Point mutations in a nanobody designed against a demethylase

The starting design is a 126-residue nanobody (VHH), modelled with its CDR2 and CDR3 loops against a demethylase, whose sequence here may represent a single domain. Everything described, structures and outcomes alike, comes from computational prediction and has not been tested experimentally.

Target sequence: MILTFTTTKPGSLVIVANMEEVSKRLDRFAICDHCRQESGMGYYIAILRLWYCKECYEEWSRIATIRFRGDIPTEERNYREMIDRLKPK

Starting nanobody: QVQLQESGGGLVAAGGSLRLSCAASGNSISNYIMGWYRQAPGKERELVASILSIGFAMYADSVKGRFTISRDNAKNTVYLAMASLKPEDTAVYYCAAKESGEIVPVELLPSDVDYWGQGTQVTVSS

The predicted pose of the binder on its target:
Amino acid sequence: MILTFTTTKPGSLVIVANMEEVSKRLDRFAICDHCRQESGMGYYIAILRLWYCKECYEEWSRIATIRFRGDIPTEERNYREMIDRLKPK
Amino acid sequence: QVQLQESGGGLVAAGGSLRLSCAASGNSISNYIMGWYRQAPGKERELVASILSIGFAMYADSVKGRFTISRDNAKNTVYLAMASLKPEDTAVYYCAAKESGEIVPVELLPSDVDYWGQGTQVTVSS
């Protein structure tokens, strides 16, 4: 599985990956956690612990203009835990 | 273009500590993912630690809890604090820079690196 990441303008951590591969690794459906539609690409918003499709992620990132300092340790832990679950072994 | 110069390597007893520095010139590191790689004789160069422009650090499993990467953008310098050193940490340590992009691979291979330093030797005696 090819894992990539991006950050939002405020610096929020996001994993970007193919949702079919994510669904197999995590034993879940390949659907957006926000709109419930099937998604080809997934955006894991680490602070939310949710997989969004591109459209829902873009809307969320437009609204979420502030990254709260108190959330950073939790966000970083969530990011590291998800990367560890998705890494090939 | 970015030029990288490592310093702080040397001989240290097992259990000891060292602090590596990487001074960058030619451009600001503020838009770069910075990293430390190491290469032991007869082995492939491997990622030790990386730090994003926003300060988020990632570590190889073999060094977690013992090594700390940090950056000082004002001084254009990256550091690797190494504690509880083991003989298997013996290697040439290279500073690396990768220009940040919108979407970046999580596992940065040596082939992904844009600029390398010359390397500094770390030798840990048993």

Numbering runs sequentially along each chain and follows no antibody scheme. In CDR3, V104 and V106 form backbone-to-backbone hydrogen bonds with target F5 and L3, while E102 bonds through its backbone to target T6. In CDR2, L52 rests on target F5, F56 lies between a target strand and helix, and the A57 backbone bonds to target R80. All mutations are in the nanobody, and each mutant is compared with its parent, the best design up to that point.

F56S replaces the ring that rests against target L13, E76, Y79 and R80. As a result, predicted affinity falls sharply. The mutant has no reliable binding pose, probably because serine cannot cover the leucine, tyrosine and long side-chain stems that surround the ring.

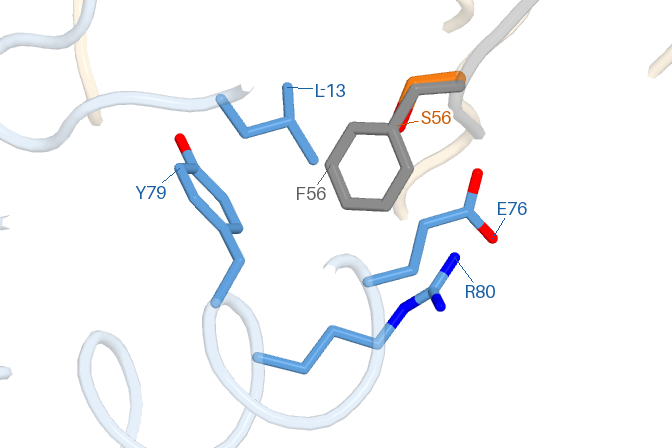
F56S overlaid on the parent's pose near target L13, E76, Y79 and R80, with the old side chain gray, the new one orange and target residues blue. These views use one predicted model apiece and draw its polar contacts as dashes; some don't hold up in repeat predictions, and the text doesn't count them.

V106L lengthens a side chain that contacts target L3, T4, F5 and I83. The direction of predicted binding is steeply downward. No convincing complex forms, which suggests that this hydrophobic site is selective for shape and accommodates compact valine more readily than leucine.

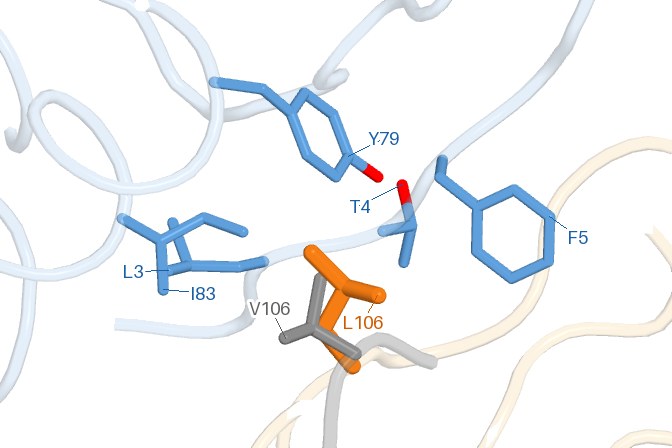
V106L beside target L3, T4, F5, Y79 and I83.

V104S changes a residue that both lies against target F5 and bonds to its backbone. In the prediction, this mutant looks like an improvement, and it becomes the parent. Serine keeps both interactions, so the contacts do not explain the gain. A small, unbranched side chain may let the two backbones settle together more easily.

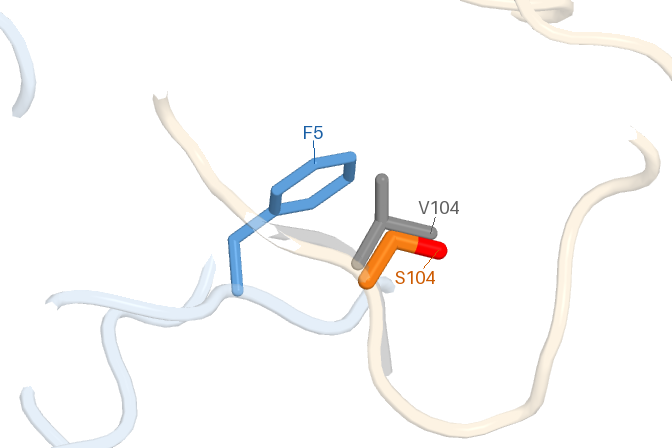
V104S beside target F5.

I33G and S104Y together alter two residues that touch target F5, one from CDR1 and one from CDR3. With the parent as the baseline, they greatly lower predicted affinity. The placement of the nanobody becomes uncertain. Glycine may remove support from F5 and tyrosine may crowd it, but their effects cannot be separated.

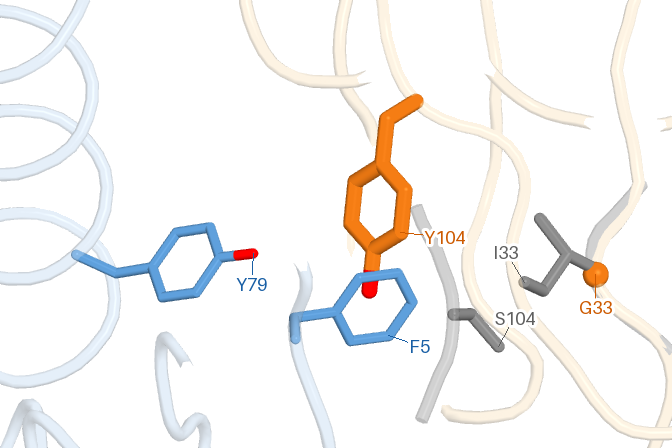
S104Y and I33G overlaid on the parent's pose near target F5 and Y79.

S104V restores valine against target F5, and the accompanying L109P changes a CDR3 residue with no persistent target contact. If both are made, binding is predicted to be much poorer. No dependable pose emerges. Because the starting design docks with V104, suspicion falls on the proline, which may distort the loop from outside the interface.

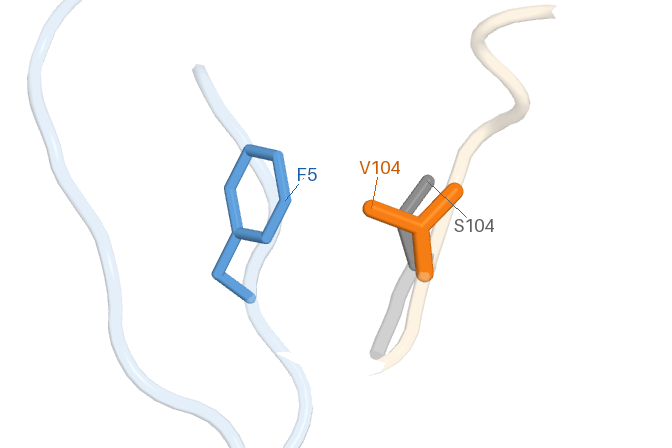
S104V beside target F5.

L52G removes a side chain lying on target F5, while E102P alters the residue whose backbone bonds to target T6. As a result of the pair, computed affinity drops steeply. The model cannot place the mutant with confidence. Lost hydrophobic contact or a constrained CDR3 backbone could each be responsible.

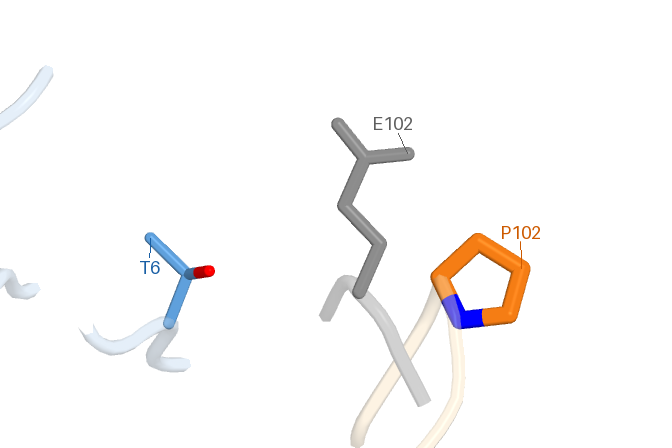
E102P overlaid on the parent's pose near target T6.

P105F replaces a proline that only grazes target L3, T4 and F5. Predicted binding moves strongly downward. The binding mode is no longer well defined. Proline may matter less for contact than for holding the backbone between positions 104 and 106, both of which bond to the target.

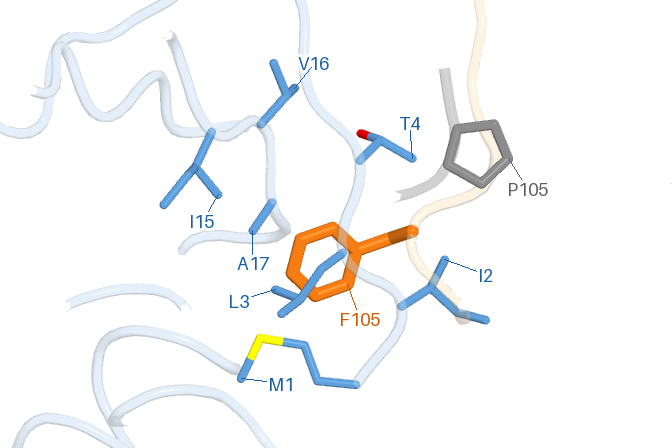
P105F overlaid on the parent's pose near target M1, I2, L3, T4, I15, V16 and A17.

I54Y changes a CDR2 residue that sits against target G11 and L13. This mutant looks like a step backward in predicted binding. The tyrosine hydrogen-bonds to the backbone of target K9 and touches P10 and G11, but no longer packs against L13. The new bond apparently does not repay the lost hydrophobic contact.

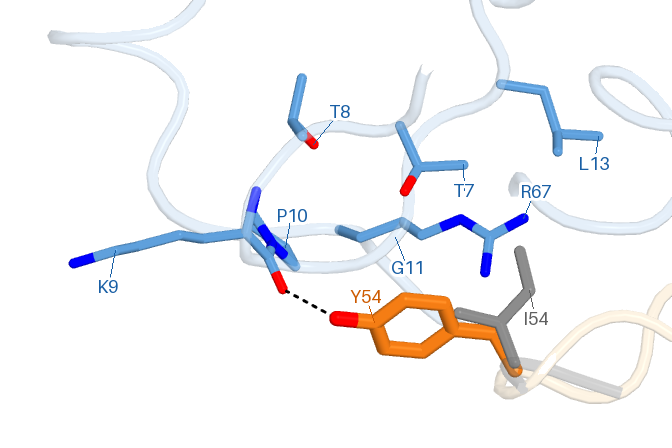
I54Y beside target T7, T8, K9, P10, G11, L13 and R67.

S104P substitutes the serine paired with the backbone of target F5. Relative to the parent, it lowers predicted affinity by a wide margin. No credible pose remains. Proline lacks an amide hydrogen and restricts backbone angles, either of which could disrupt the pairing.

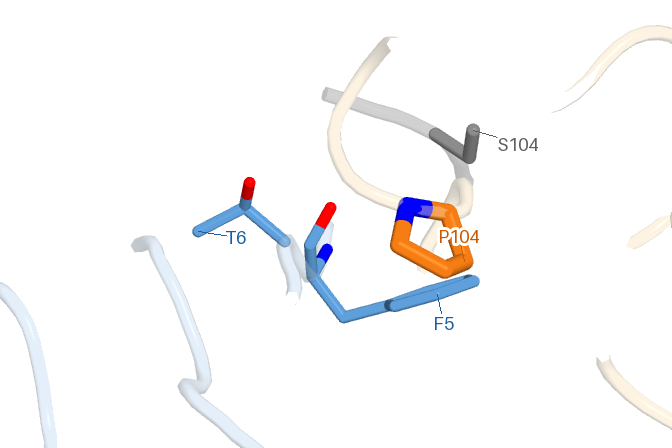
S104P overlaid on the parent's pose near target F5 and T6.

L52M and I103V change residues that contact target F5 and T4, respectively. If both are made, binding is expected to be better, and this mutant becomes the parent. M52 keeps F5 and also reaches target L13 and Y79, whereas V103 only brushes target T4, F5, T6 and V16. Flexible methionine plausibly fills the space between strand and helix more completely, although neither mutation is tested alone.

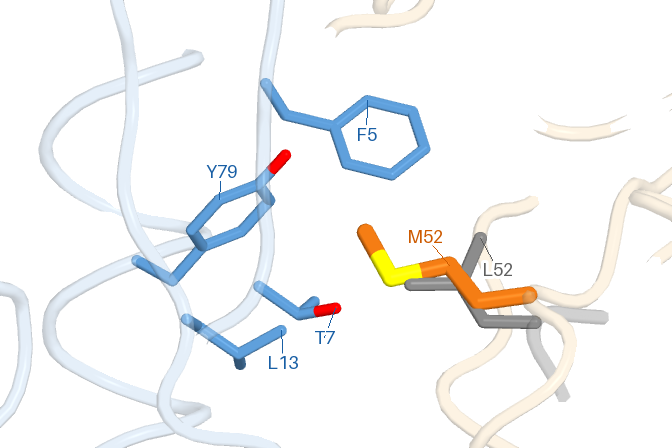
L52M beside target F5, T7, L13 and Y79.

E102W places a large aromatic group on the residue whose backbone bonds to target T6. As a result, modelled affinity decreases greatly. There is no trustworthy pose, and the contacts offer little explanation, since the bond does not involve the side chain. An effect on loop conformation is possible.

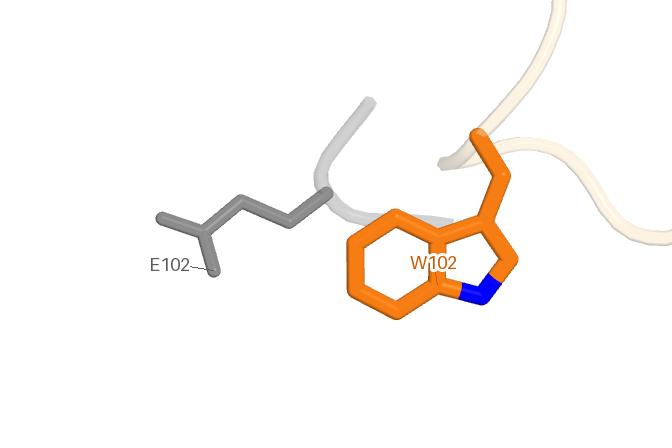
E102W overlaid on the parent's pose, with no target residue close enough to be drawn.

P105L exchanges the proline lightly touching target L3, T4 and F5 for a flexible aliphatic residue. The predicted direction is sharply downward. As with phenylalanine, docking is uncertain, so added hydrophobic surface does not appear to replace the proline ring.

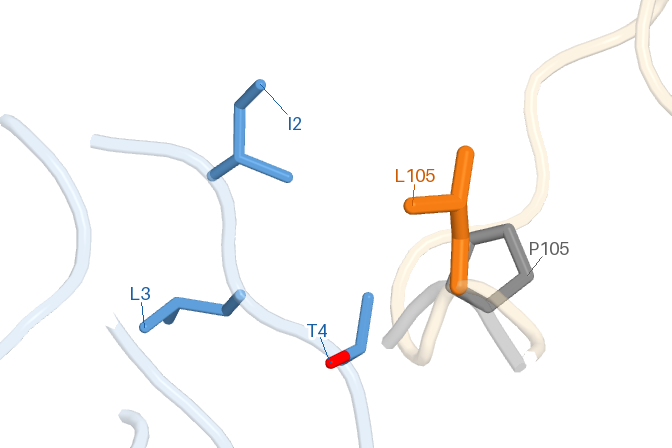
P105L overlaid on the parent's pose near target I2, L3 and T4.

F56D puts a negative charge where the ring meets target L13, E76, Y79 and R80. Computationally, this looks like a large setback. The mutant finds no convincing position. Although aspartate might pair with R80, it would also lie near E76 and, like serine, leave nonpolar surface uncovered.

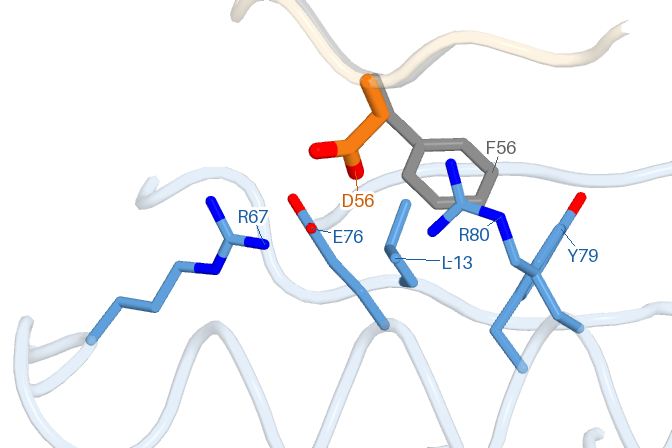
F56D overlaid on the parent's pose near target L13, R67, E76, Y79 and R80.

P105V introduces a residue close in size to the proline that skims target L3, T4 and F5. Against the parent, it markedly lowers predicted affinity. The pose is again unreliable. Excess bulk is an unlikely cause here, which points to proline's backbone constraint as the feature all three replacements lack.

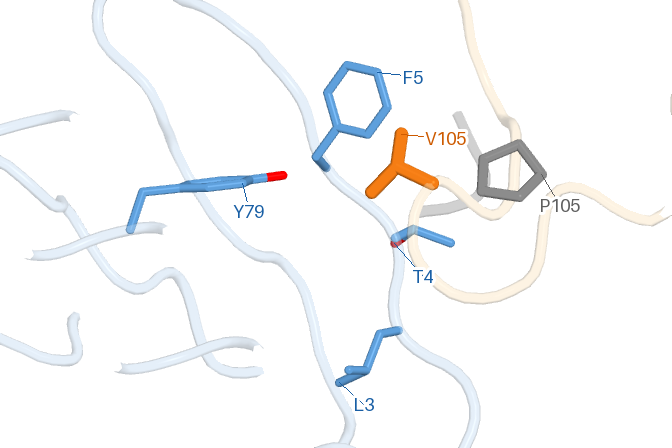
P105V overlaid on the parent's pose near target L3, T4, F5 and Y79.

F56I keeps a hydrophobic residue against target L13, E76, Y79 and R80. If it is made, binding is predicted to be far poorer. No well-supported complex results. Taken with serine and aspartate, this suggests that the site needs the reach and flat face of a ring, and that hydrophobicity alone is insufficient.

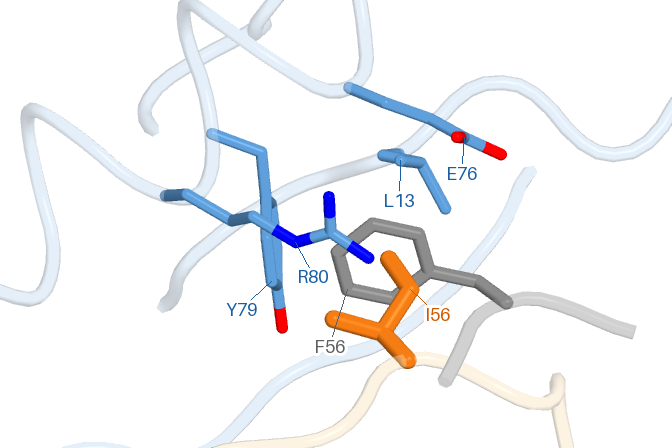
F56I beside target L13, E76, Y79 and R80.

S104T adds a methyl group to the serine that contacts target F5 and bonds to its backbone. As a result, predicted affinity decreases. Both interactions persist, so the contacts do not reveal why. Threonine and valine both branch at the beta carbon and both fare worse than serine, which suggests that branching is unfavorable here.

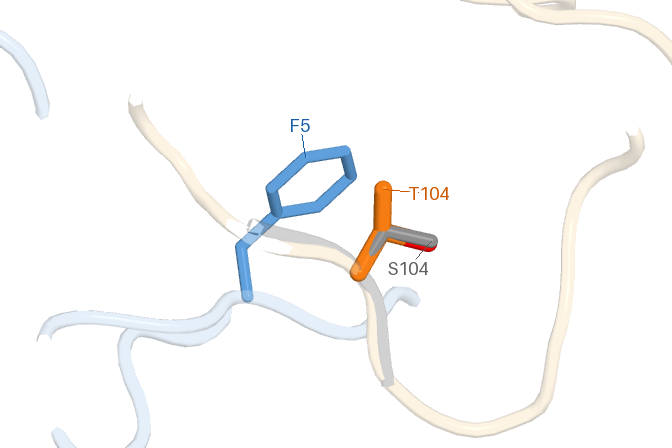
S104T beside target F5.

The best design carries L52M, I103V and V104S. It is predicted to bind far better than the starting design, with moderate confidence in the modelled interface.

Final nanobody: QVQLQESGGGLVAAGGSLRLSCAASGNSISNYIMGWYRQAPGKERELVASIMSIGFAMYADSVKGRFTISRDNAKNTVYLAMASLKPEDTAVYYCAAKESGEVSPVELLPSDVDYWGQGTQVTVSS

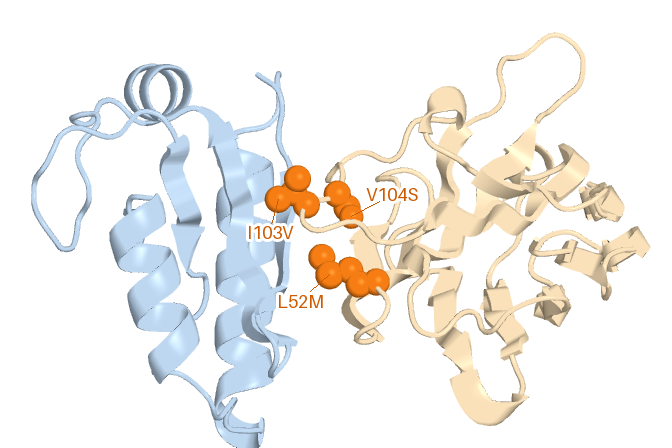
The final complex, with the target pale blue, the nanobody pale orange and side chains that differ from the start shown as orange spheres.

The predictions favor a binder that pairs its backbone with the target's L3 to T6 segment and covers the neighboring hydrophobic surface. In CDR3, this means small, unbranched serine at 104, proline at 105 and compact valine at 106, with E102 retained. In CDR2, they favor phenylalanine at 56 against target L13, E76, Y79 and R80, and isoleucine at 54 against target L13. Methionine at 52, supported only in combination with V103, joins nanobody I33 in covering target F5. Nanobody A57 and M58 also contact target R80, and framework K64 lies near the like-charged target K87, but none of these three nanobody positions is varied. The predictions disfavor losing the ring at 56, replacing P105, adding bulk at 102 or 106, branching at 104 and introducing proline at 104 or, probably, 109.